# Exploring a minibinder against a DUF1573 protein

The target is a DUF1573 domain-containing protein from Chitinophagaceae.

Target sequence: MKKGLLIFVAAATLIACKSTSGKAGEASGDSVATAQKEKALADSANFTTAVWVDSTFKDVGKVKKGQVVEIPFTIKNTGDKPLVIASVSPGCGCTVGEKPEKPILPGEEGKVVAKFNSAGQAEGSHNKNMTVHANTKPFTETVLNFKVEVVN

Starting minibinder sequence: MRRALRRLRRIYERALRERDRVVMRLREAKRRGASPREIAAYKEMIRVMIEMELEIIELYDRLERLAA

Predicted complex (target, then binder):
Amino acid sequence: MKKGLLIFVAAATLIACKSTSGKAGEASGDSVATAQKEKALADSANFTTAVWVDSTFKDVGKVKKGQVVEIPFTIKNTGDKPLVIASVSPGCGCTVGEKPEKPILPGEEGKVVAKFNSAGQAEGSHNKNMTVHANTKPFTETVLNFKVEVVN
Amino acid sequence: MRRALRRLRRIYERALRERDRVVMRLREAKRRGASPREIAAYKEMIRVMIEMELEIIELYDRLERLAA
């Protein structure tokens, strides 16, 4: 029953995109919210600059199948406006993105975390990505990438 | 003007990839126990690369405003 309720929550999101794991347009509530946030963040008067201080690419190495791995990416606000991370959109269902809920103040750092679930992935090397949308100039999108080798 | 902006964006994206490689080299140097001098050199290179990236961002922003 409790596990079935969690599946129903996942199925509800899949029902919204049941025909559409490949139909990204209906993915759907997130895409609409992302588009609205991108439009709201398009006012360049509120834009700041930022840098990904570690890297926008990480080689995670070997991960035992069945594990969930957290891959943190650090962003620093180098401008003079609060940095708002509007959304984080993973390229596959194997990954869940986490972002700071509060604005990152000028000079401060925040972390965006990819949580990669290896259970559904074949053995071997995988390249995954996650798109970050923020009030950053001149580009509001950044693609974060990671490589992982799934082993048994 | 749009051609110049596209080229500047590609230059910026290339700069990001080059810094990613230097960051990986720093991590490798740390793993193999490189000297503090070598570690500091990588960190300084990364700092300079970040400064260059921010200058490219500023140039793109200025050029984009001129094209508007």
């Amino acid at each position: 029953m409790k596990k079935g309720l969690l599946i129903f929550v996942a199925a509800a999101t899949l029902i919204a995109c049941k025909s559409t794991s490949g139909k990204a347009g209906e993915a759907s509530g997130d895409s609409v919210a992302t588009a609205q946030k991108e439009k709201a963040l398009a006012d360049s008067a509120n834009f700041t600059t930022a840098v990904w201080v570690d890297s926008t690419f990480k080689d995670v190495g070997k991960v035992k199948k069945g594990q969930v791995v957290e891959i943190p990416f650090t962003i620093k606000n180098t401008g003079d406006k609060p940095l708002v991370i509007a959304s984080v959109s993973p390229g596959c269902g194997c990954t869940v993105g986490e972002k700071p809920e509060k604005p990152i103040l000028p000079g401060e750092e925040g972390k965006v975390v990819a949580k990669f679930n290896s259970a559904g992935q074949a053995e071997g090397s995988h390249n995954k990505n996650m798109t970050v949308h923020a009030n950053t100039k001149p580009f509001t999108e950044t693609v974060l990438n990671f490589k992982v080798e799934v082993v048994n | 003007m749009r051609r110049a902006l596209r080229r500047l964006r590609r230059i910026y994206e290339r700069a990001l990839r080059e810094r990613d490689r230097v960051v990986m080299r720093l991590r490798e140097a740390k793993r193999r126990g490189a000297s503090p001098r070598e570690i500091a050199a990588y960190k300084e290179m990364i700092r300079v690369m970040i400064e260059m990236e921010l200058e490219i961002i500023e140039l793109y922003d200025r050029l984009e405003r001129l094209a508007a």

Every structure and effect on binding described here is a computed estimate, untested by experiment.

## R to Y at position 27, I to L at position 50

The first candidate changes both binder helices. R27, on helix 1, has no stable contact with the target, while I50, on helix 2, rests against target V51. For this variant, the predicted binding affinity improves.

The new Y27 lies against target K58 and D59, and L50 still meets V51. Binder R31 gains a salt bridge to D59, and R9 and Y12 reach target P138, although V23 loses target D54 and Y60 loses target F139. Tyrosine's flat ring may cover the target strand better than a flexible arginine, but either substitution could account for the gain. This candidate becomes the parent sequence.

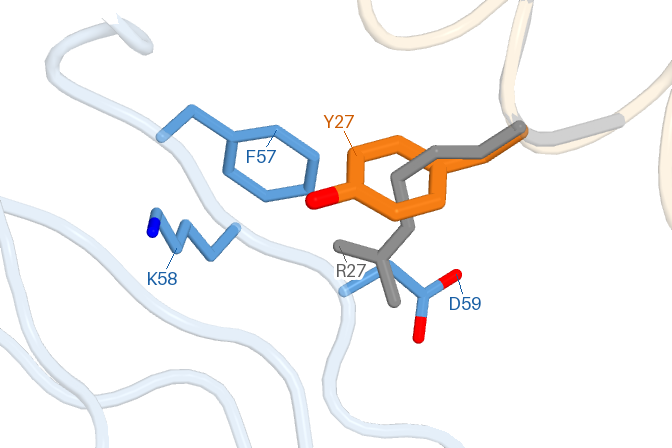
R to Y at position 27 beside target F57, K58 and D59, with the old side chain gray, the new one orange and target residues blue. Only one of the repeated predictions is pictured each time, with dashes for its possible hydrogen bonds; the discussion ignores those that don't recur across predictions.

## Y to W at position 12, D to S at position 20, V to W at position 23

In the parent sequence, Y12 touches target P138 and F139, D20 hydrogen-bonds to target T56 and touches F57, and V23 meets target S55. With these substitutions applied, binding is predicted to be greatly reduced.

No reliable bound structure emerges. Serine may be too short to replace aspartate's hydrogen bonds, and two tryptophans may crowd the target's loops.

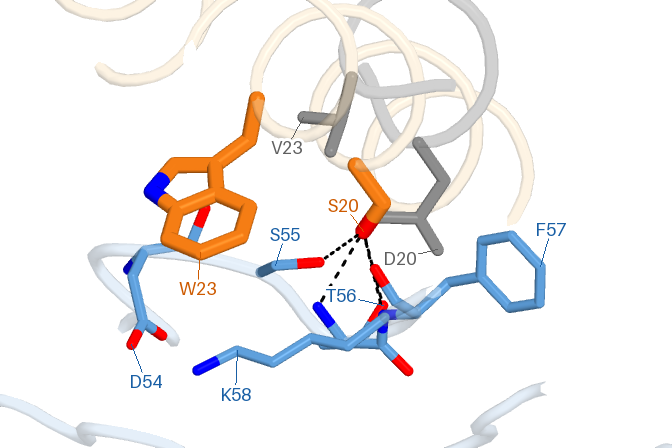
D to S at position 20 and V to W at position 23, near target S55, T56 and F57.

## R to I at position 31, D to E at position 61

Both outgoing residues form salt bridges: R31 with target D59, and D61 with target K137. D61 also touches target T49. In the modeled complex, this pair is a strongly affinity-reducing change.

The binder's placement becomes uncertain. Isoleucine cannot form a salt bridge, which is one plausible cause, while glutamate keeps its charge but may hold it too far out.

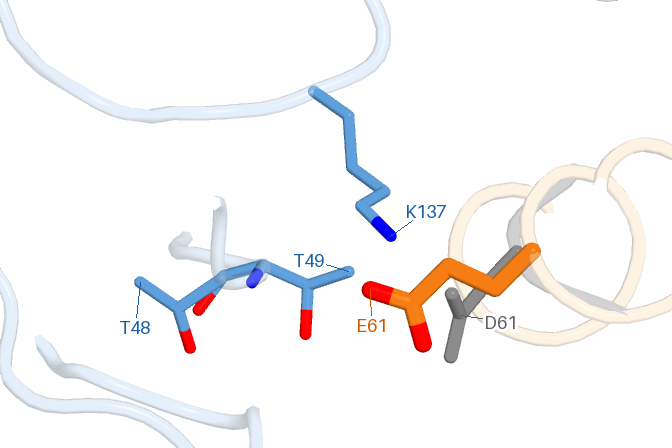
D to E at position 61, with target T48, T49 and K137.

## R to H at position 19, Y to Q at position 27, L to F at position 50

Binder R19 hydrogen-bonds to the backbone of target W52, Y27 covers target K58 and D59, and L50 touches target V51. For this variant, the computed affinity declines sharply.

There is no dependable pose to inspect. Histidine's shorter reach, the loss of tyrosine's ring and phenylalanine's bulk could each contribute.

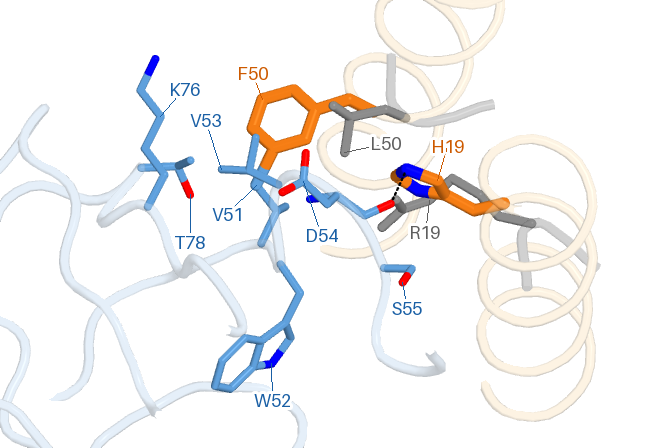
L to F at position 50 and R to H at position 19, around target V51, W52 and V53.

## Y to W at position 12, R to W at position 19

Tryptophans replace Y12, which sits against target P138 and F139, and R19, which bonds to the target's W52 backbone. With both in place, binding is expected to be much weaker.

The complex is not predicted with confidence. The large indole rings may fit poorly at one site or both.

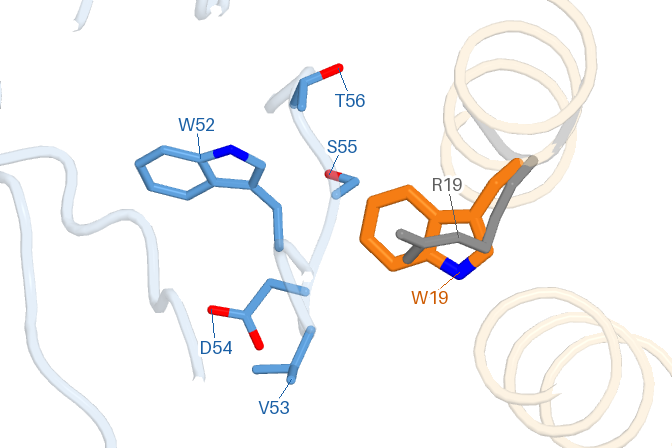
R to W at position 19, alongside target W52 through T56.

## R to I at position 9, R to I at position 19, Y to N at position 27

Along helix 1, R9 touches target P138 and F139, R19 bonds to target W52, and Y27 meets target K58 and D59. Together, the substitutions are predicted to be heavily affinity-reducing.

No convincing bound arrangement is found. All three replacements are shorter, so the helix may lose its reach at several points at once.

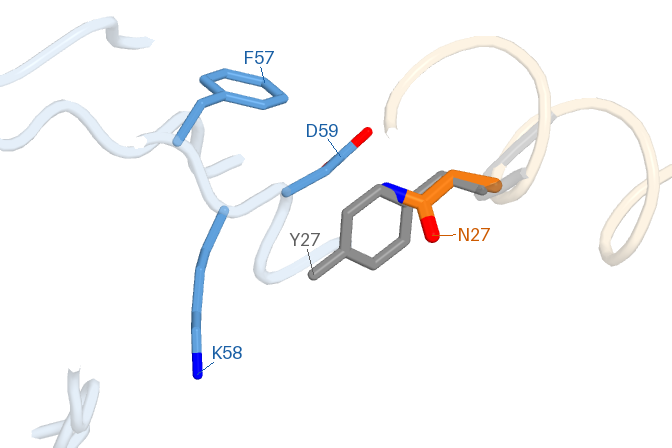
Y to N at position 27, next to target F57, K58 and D59.

## Y to D at position 12, D to E at position 20, E to G at position 64

Binder Y12 leans on target P138 and F139, D20 bonds to target T56, and E64 forms a salt bridge with target K137. For this candidate, the modeled affinity falls steeply.

The pose is unreliable, but chemistry suggests reasons. Aspartate puts a charge against a nonpolar patch, glutamate may overshoot T56, and glycine removes a salt bridge and tends to loosen helices.

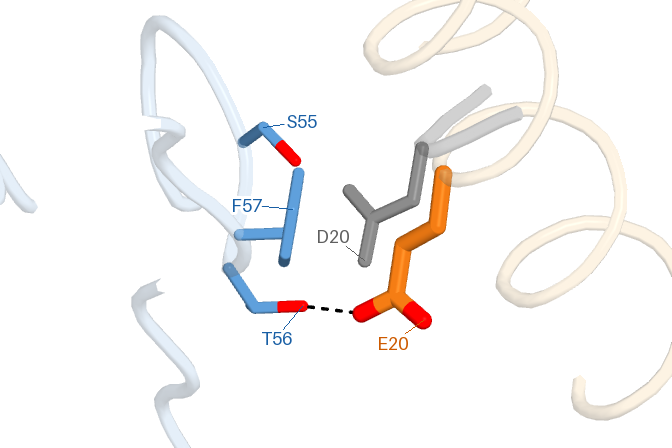
D to E at position 20, with target S55, T56 and F57.

## L to A at position 16, L to M at position 54, E to M at position 64

Binder L16 has no consistent partner on the target, whereas L54 touches target V51 and T78, and E64 pairs with target K137. With these substitutions applied, predicted binding is far weaker.

The binder finds no clear position. Methionine cannot preserve the charge pair at 64, and the other substitutions might disturb packing at the interface or between the helices.

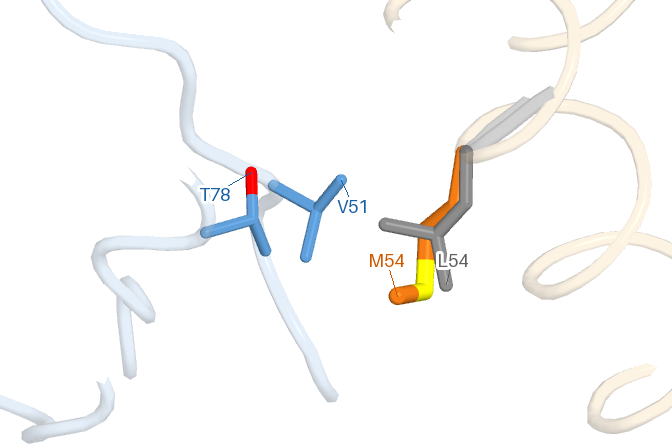
L to M at position 54, near target V51 and T78.

## L to E at position 16, R to H at position 19, L to M at position 50

L16 makes no lasting target contact, R19 bonds to the backbone of target W52, and L50 rests on target V51. For the computed complex, this is a severely affinity-reducing combination.

The new contacts cannot be read with confidence. Histidine may miss the backbone bond, methionine may pack loosely, and a charge at 16 could unsettle the binder's fold.

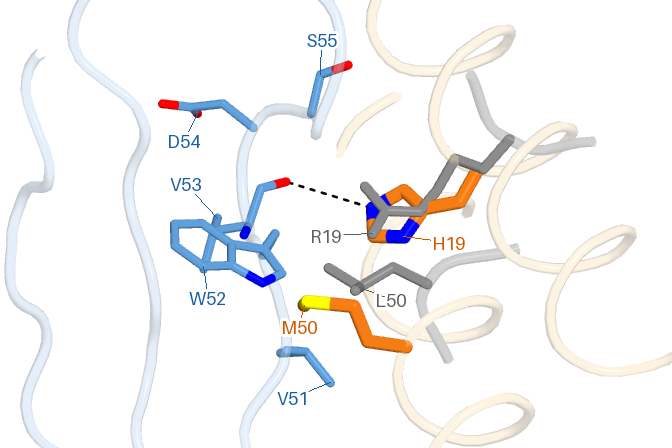
R to H at position 19 and L to M at position 50, beside target V51 through S55.

## I to L at position 57

Binder I57, on helix 2, touches target T49. Leucine has the same atoms, with its branch one carbon farther from the backbone. For this variant, the predicted affinity drops markedly.

No trustworthy pose remains. Since size and polarity hardly change, side-chain shape seems to matter here, at least in this parent sequence.

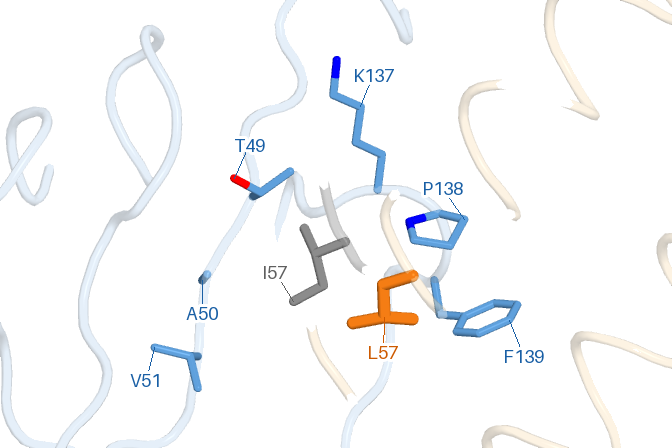
I to L at position 57, among target T49, V51, K137 and P138.

## R to Q at position 19

Glutamine replaces the arginine that hydrogen-bonds to the backbone of target W52. With this substitution alone, binding is expected to be greatly reduced.

The bound structure becomes uncertain. This parent sequence may depend on arginine's reach or charge, neither of which glutamine matches.

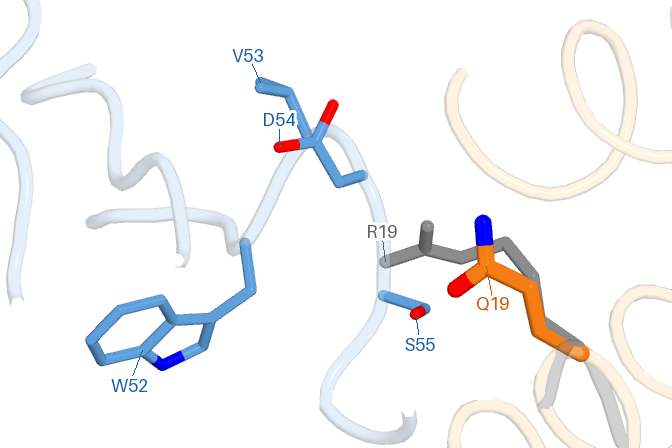
R to Q at position 19, with target W52 through S55.

## Y to H at position 12, V to A at position 23

Smaller residues replace Y12, which contacts target P138 and F139, and V23, which contacts target S55. The pair is computed to be a strongly affinity-reducing change.

The binder cannot be placed reliably, perhaps because both replacements offer less nonpolar surface. The first candidate is still the parent sequence.

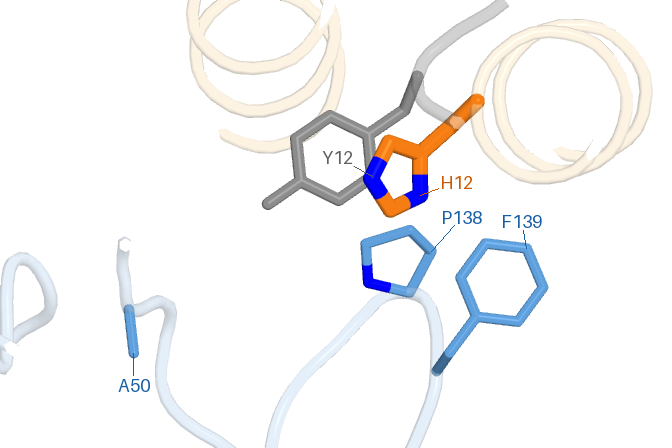
Y to H at position 12, near target A50, P138 and F139.

## L to I at position 54

Binder L54 lies against target V51 and T78. For the isoleucine variant, the predicted binding affinity improves.

I54 keeps V51 and gives up T78, while binder D20 gains a hydrogen bond to target S55. Branching closer to the backbone may let the helices settle more favorably, though the contacts do not fully explain the gain. This candidate is the new parent sequence.

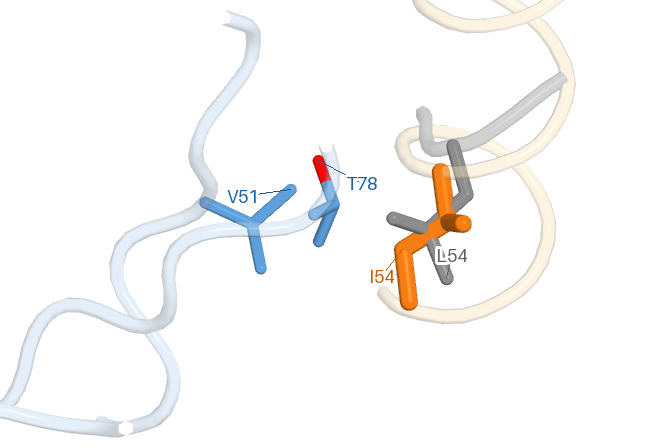
L to I at position 54, with target V51 and T78.

## I to L at position 57, with I54 in place

In the updated parent sequence, I57 touches target T49 and P138. With leucine substituted, modeled binding is greatly reduced.

Again there is no reliable pose. Isoleucine at 54 is apparently not enough to accommodate leucine's shape one helical turn away.

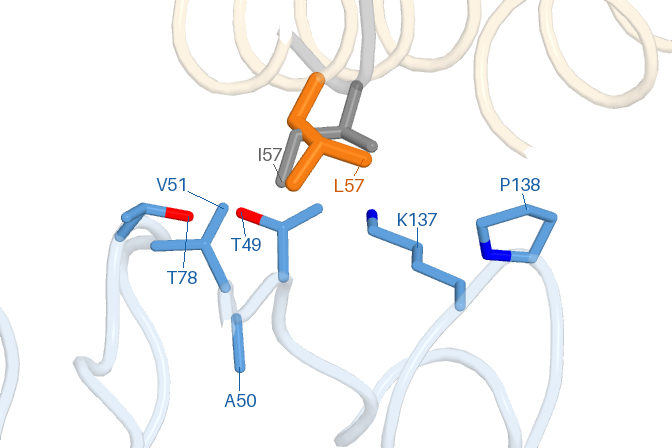
I to L at position 57, beside target T49, V51, T78 and P138.

## E to A at position 13, R to Q at position 19, I to L at position 57

Binder E13 touches target F139, R19 now bonds to the backbones of target W52 and V53, and I57 meets target T49 and P138. In the modeled complex, this combination is an affinity-enhancing change, and it becomes the parent sequence.

A13 keeps F139, L57 keeps only T49, and Q19 has no stable target contact. Binder D20 also loses its bond to target S55, and D61 leaves T49. These losses do not explain the improvement.

Helix-friendly alanine may suit the F139 ring better than a charged glutamate. It is never tested alone, however, and each of the other two substitutions was very harmful alone in earlier parents. Their effects appear to depend on the surrounding sequence.

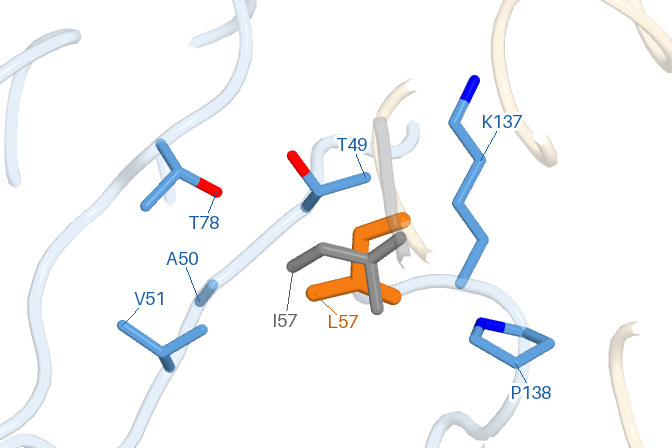
I to L at position 57, with target T49, A50, K137 and P138.

## L to I at position 57

This candidate restores isoleucine where L57 touches target T49, keeping A13 and Q19. For this variant, the computed affinity declines.

I57 still meets T49. Binder D20 gains contact with target F57 and D61 with T49, while V23 loses target S55. The preference at 57 has reversed, possibly because the helices sit differently with A13 and Q19 present. L57 stays.

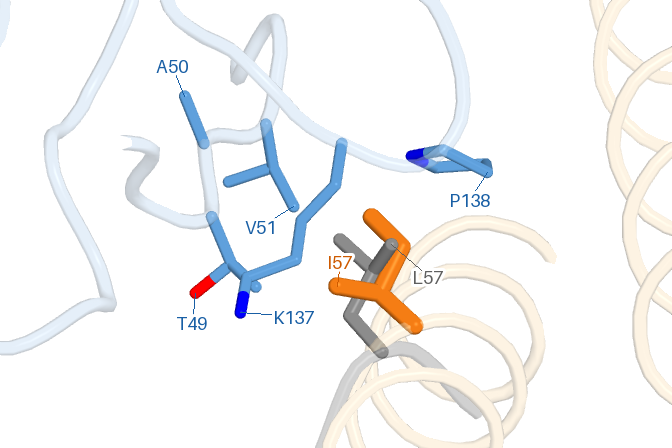
L to I at position 57, near target T49, V51 and P138.

## V to A at position 23, R to E at position 47

Binder V23 rests on target S55, and R47, on helix 2, has no regular target contact. With both substitutions applied, binding is predicted to be reduced.

A23 only grazes target S55 and F57, although binder D20 gains a hydrogen bond to S55 and contact with F57. Lost packing at 23 is a likely cause, but the charge reversal at 47 could also matter.

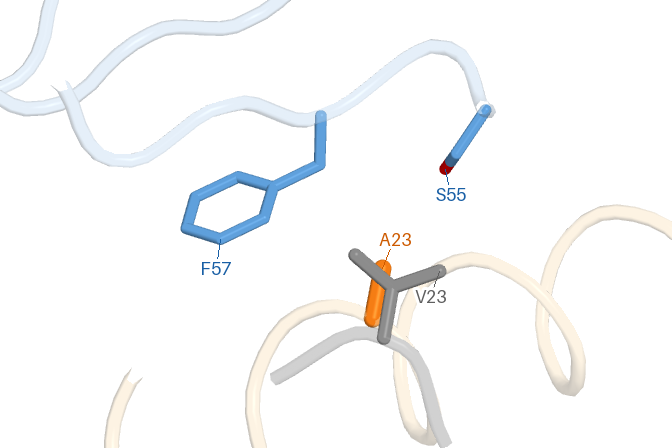
V to A at position 23, beside target S55 and F57.

## E to D at position 58

Binder E58, on helix 2, has no persistent contact with the target. Shortening it to aspartate is predicted to be a roughly affinity-neutral change.

D58 also stays clear of the target and keeps the same charge, which probably explains the result. The parent sequence retains E58.

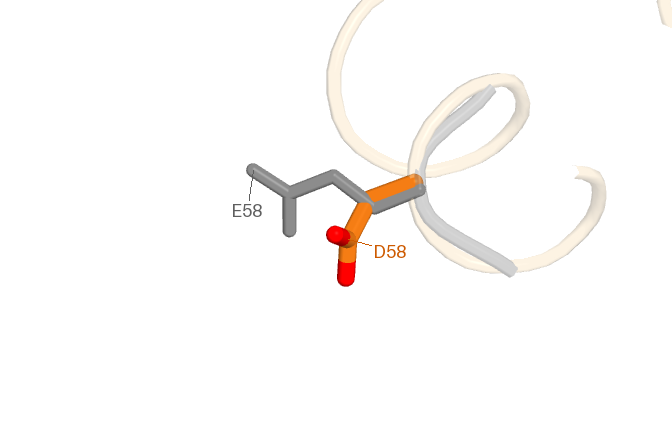
E to D at position 58, with no target residue close enough to show.

## R to F at position 9

Binder R9 lies against target P138 and F139. For the phenylalanine variant, the expected affinity declines sharply.

No confident complex results, so R9 stays. Even beside two nonpolar residues, a rigid ring may fit less well than arginine, whose flexible stem can pack while its charged tip stays in water.

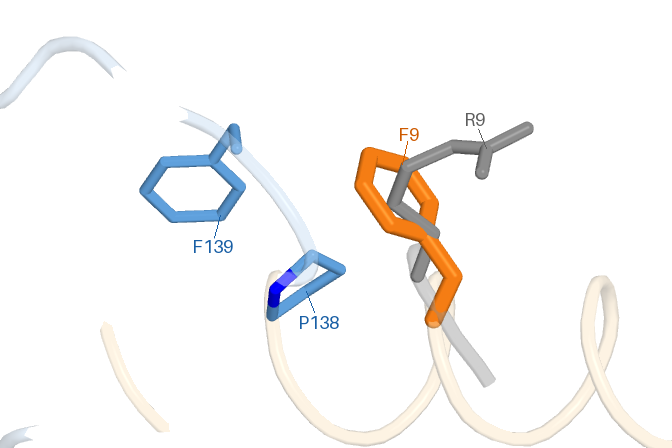
R to F at position 9, with target P138 and F139.

## The final design

The best design is the candidate that introduced A13, Q19 and L57, carrying Y27, L50 and I54 from earlier parents. Its predicted binding is far better than that of the starting design, and its interface is modeled with confidence.

Final sequence: MRRALRRLRRIYARALREQDRVVMRLYEAKRRGASPREIAAYKEMIRVMLEMEIEILELYDRLERLAA

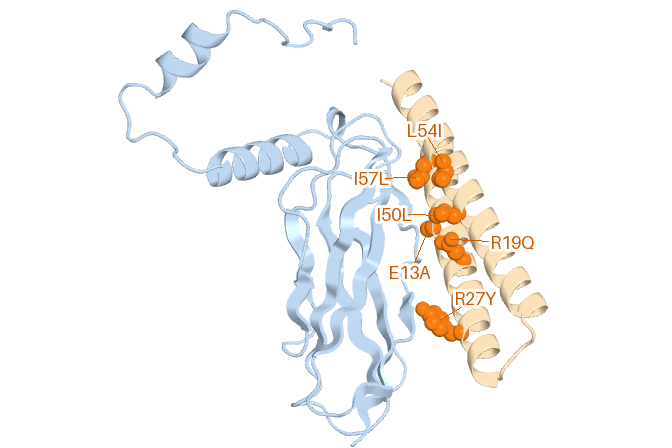
The final complex, with the target pale blue, the binder pale orange and side chains that differ from the start as orange spheres.

## What this target wants from a binder

The predictions favor nonpolar packing in two main places. The target's P138 and F139 loop takes a flexible arginine at binder position 9, tyrosine at 12 and a small alanine at 13, with binder Y60 against K137 and P138. Target T49, V51 and V53 take branched aliphatic side chains, best modeled as binder L50, I54 and L57. Shape matters here, and leucine at 57 is favored only alongside A13 and Q19.

Along target S55 to D59, the favored design uses a short acid, D20, to hydrogen-bond to T56, while V23, M24 and the aromatic Y27 supply packing. Complementary charges complete the interface: binder R31 pairs with target D59, binder D61 and E64 with target K137, and binder R65 with target D80, despite the nearby positive charges of target K81 and K137.

The predictions argue against phenylalanine at 9. More tentatively, since these substitutions came in groups, they discourage tryptophans on the contact face of helix 1, smaller residues at 12, 23 or 27, and removing salt bridges. Positions 19 and 57 are best judged in combination with the rest of the sequence.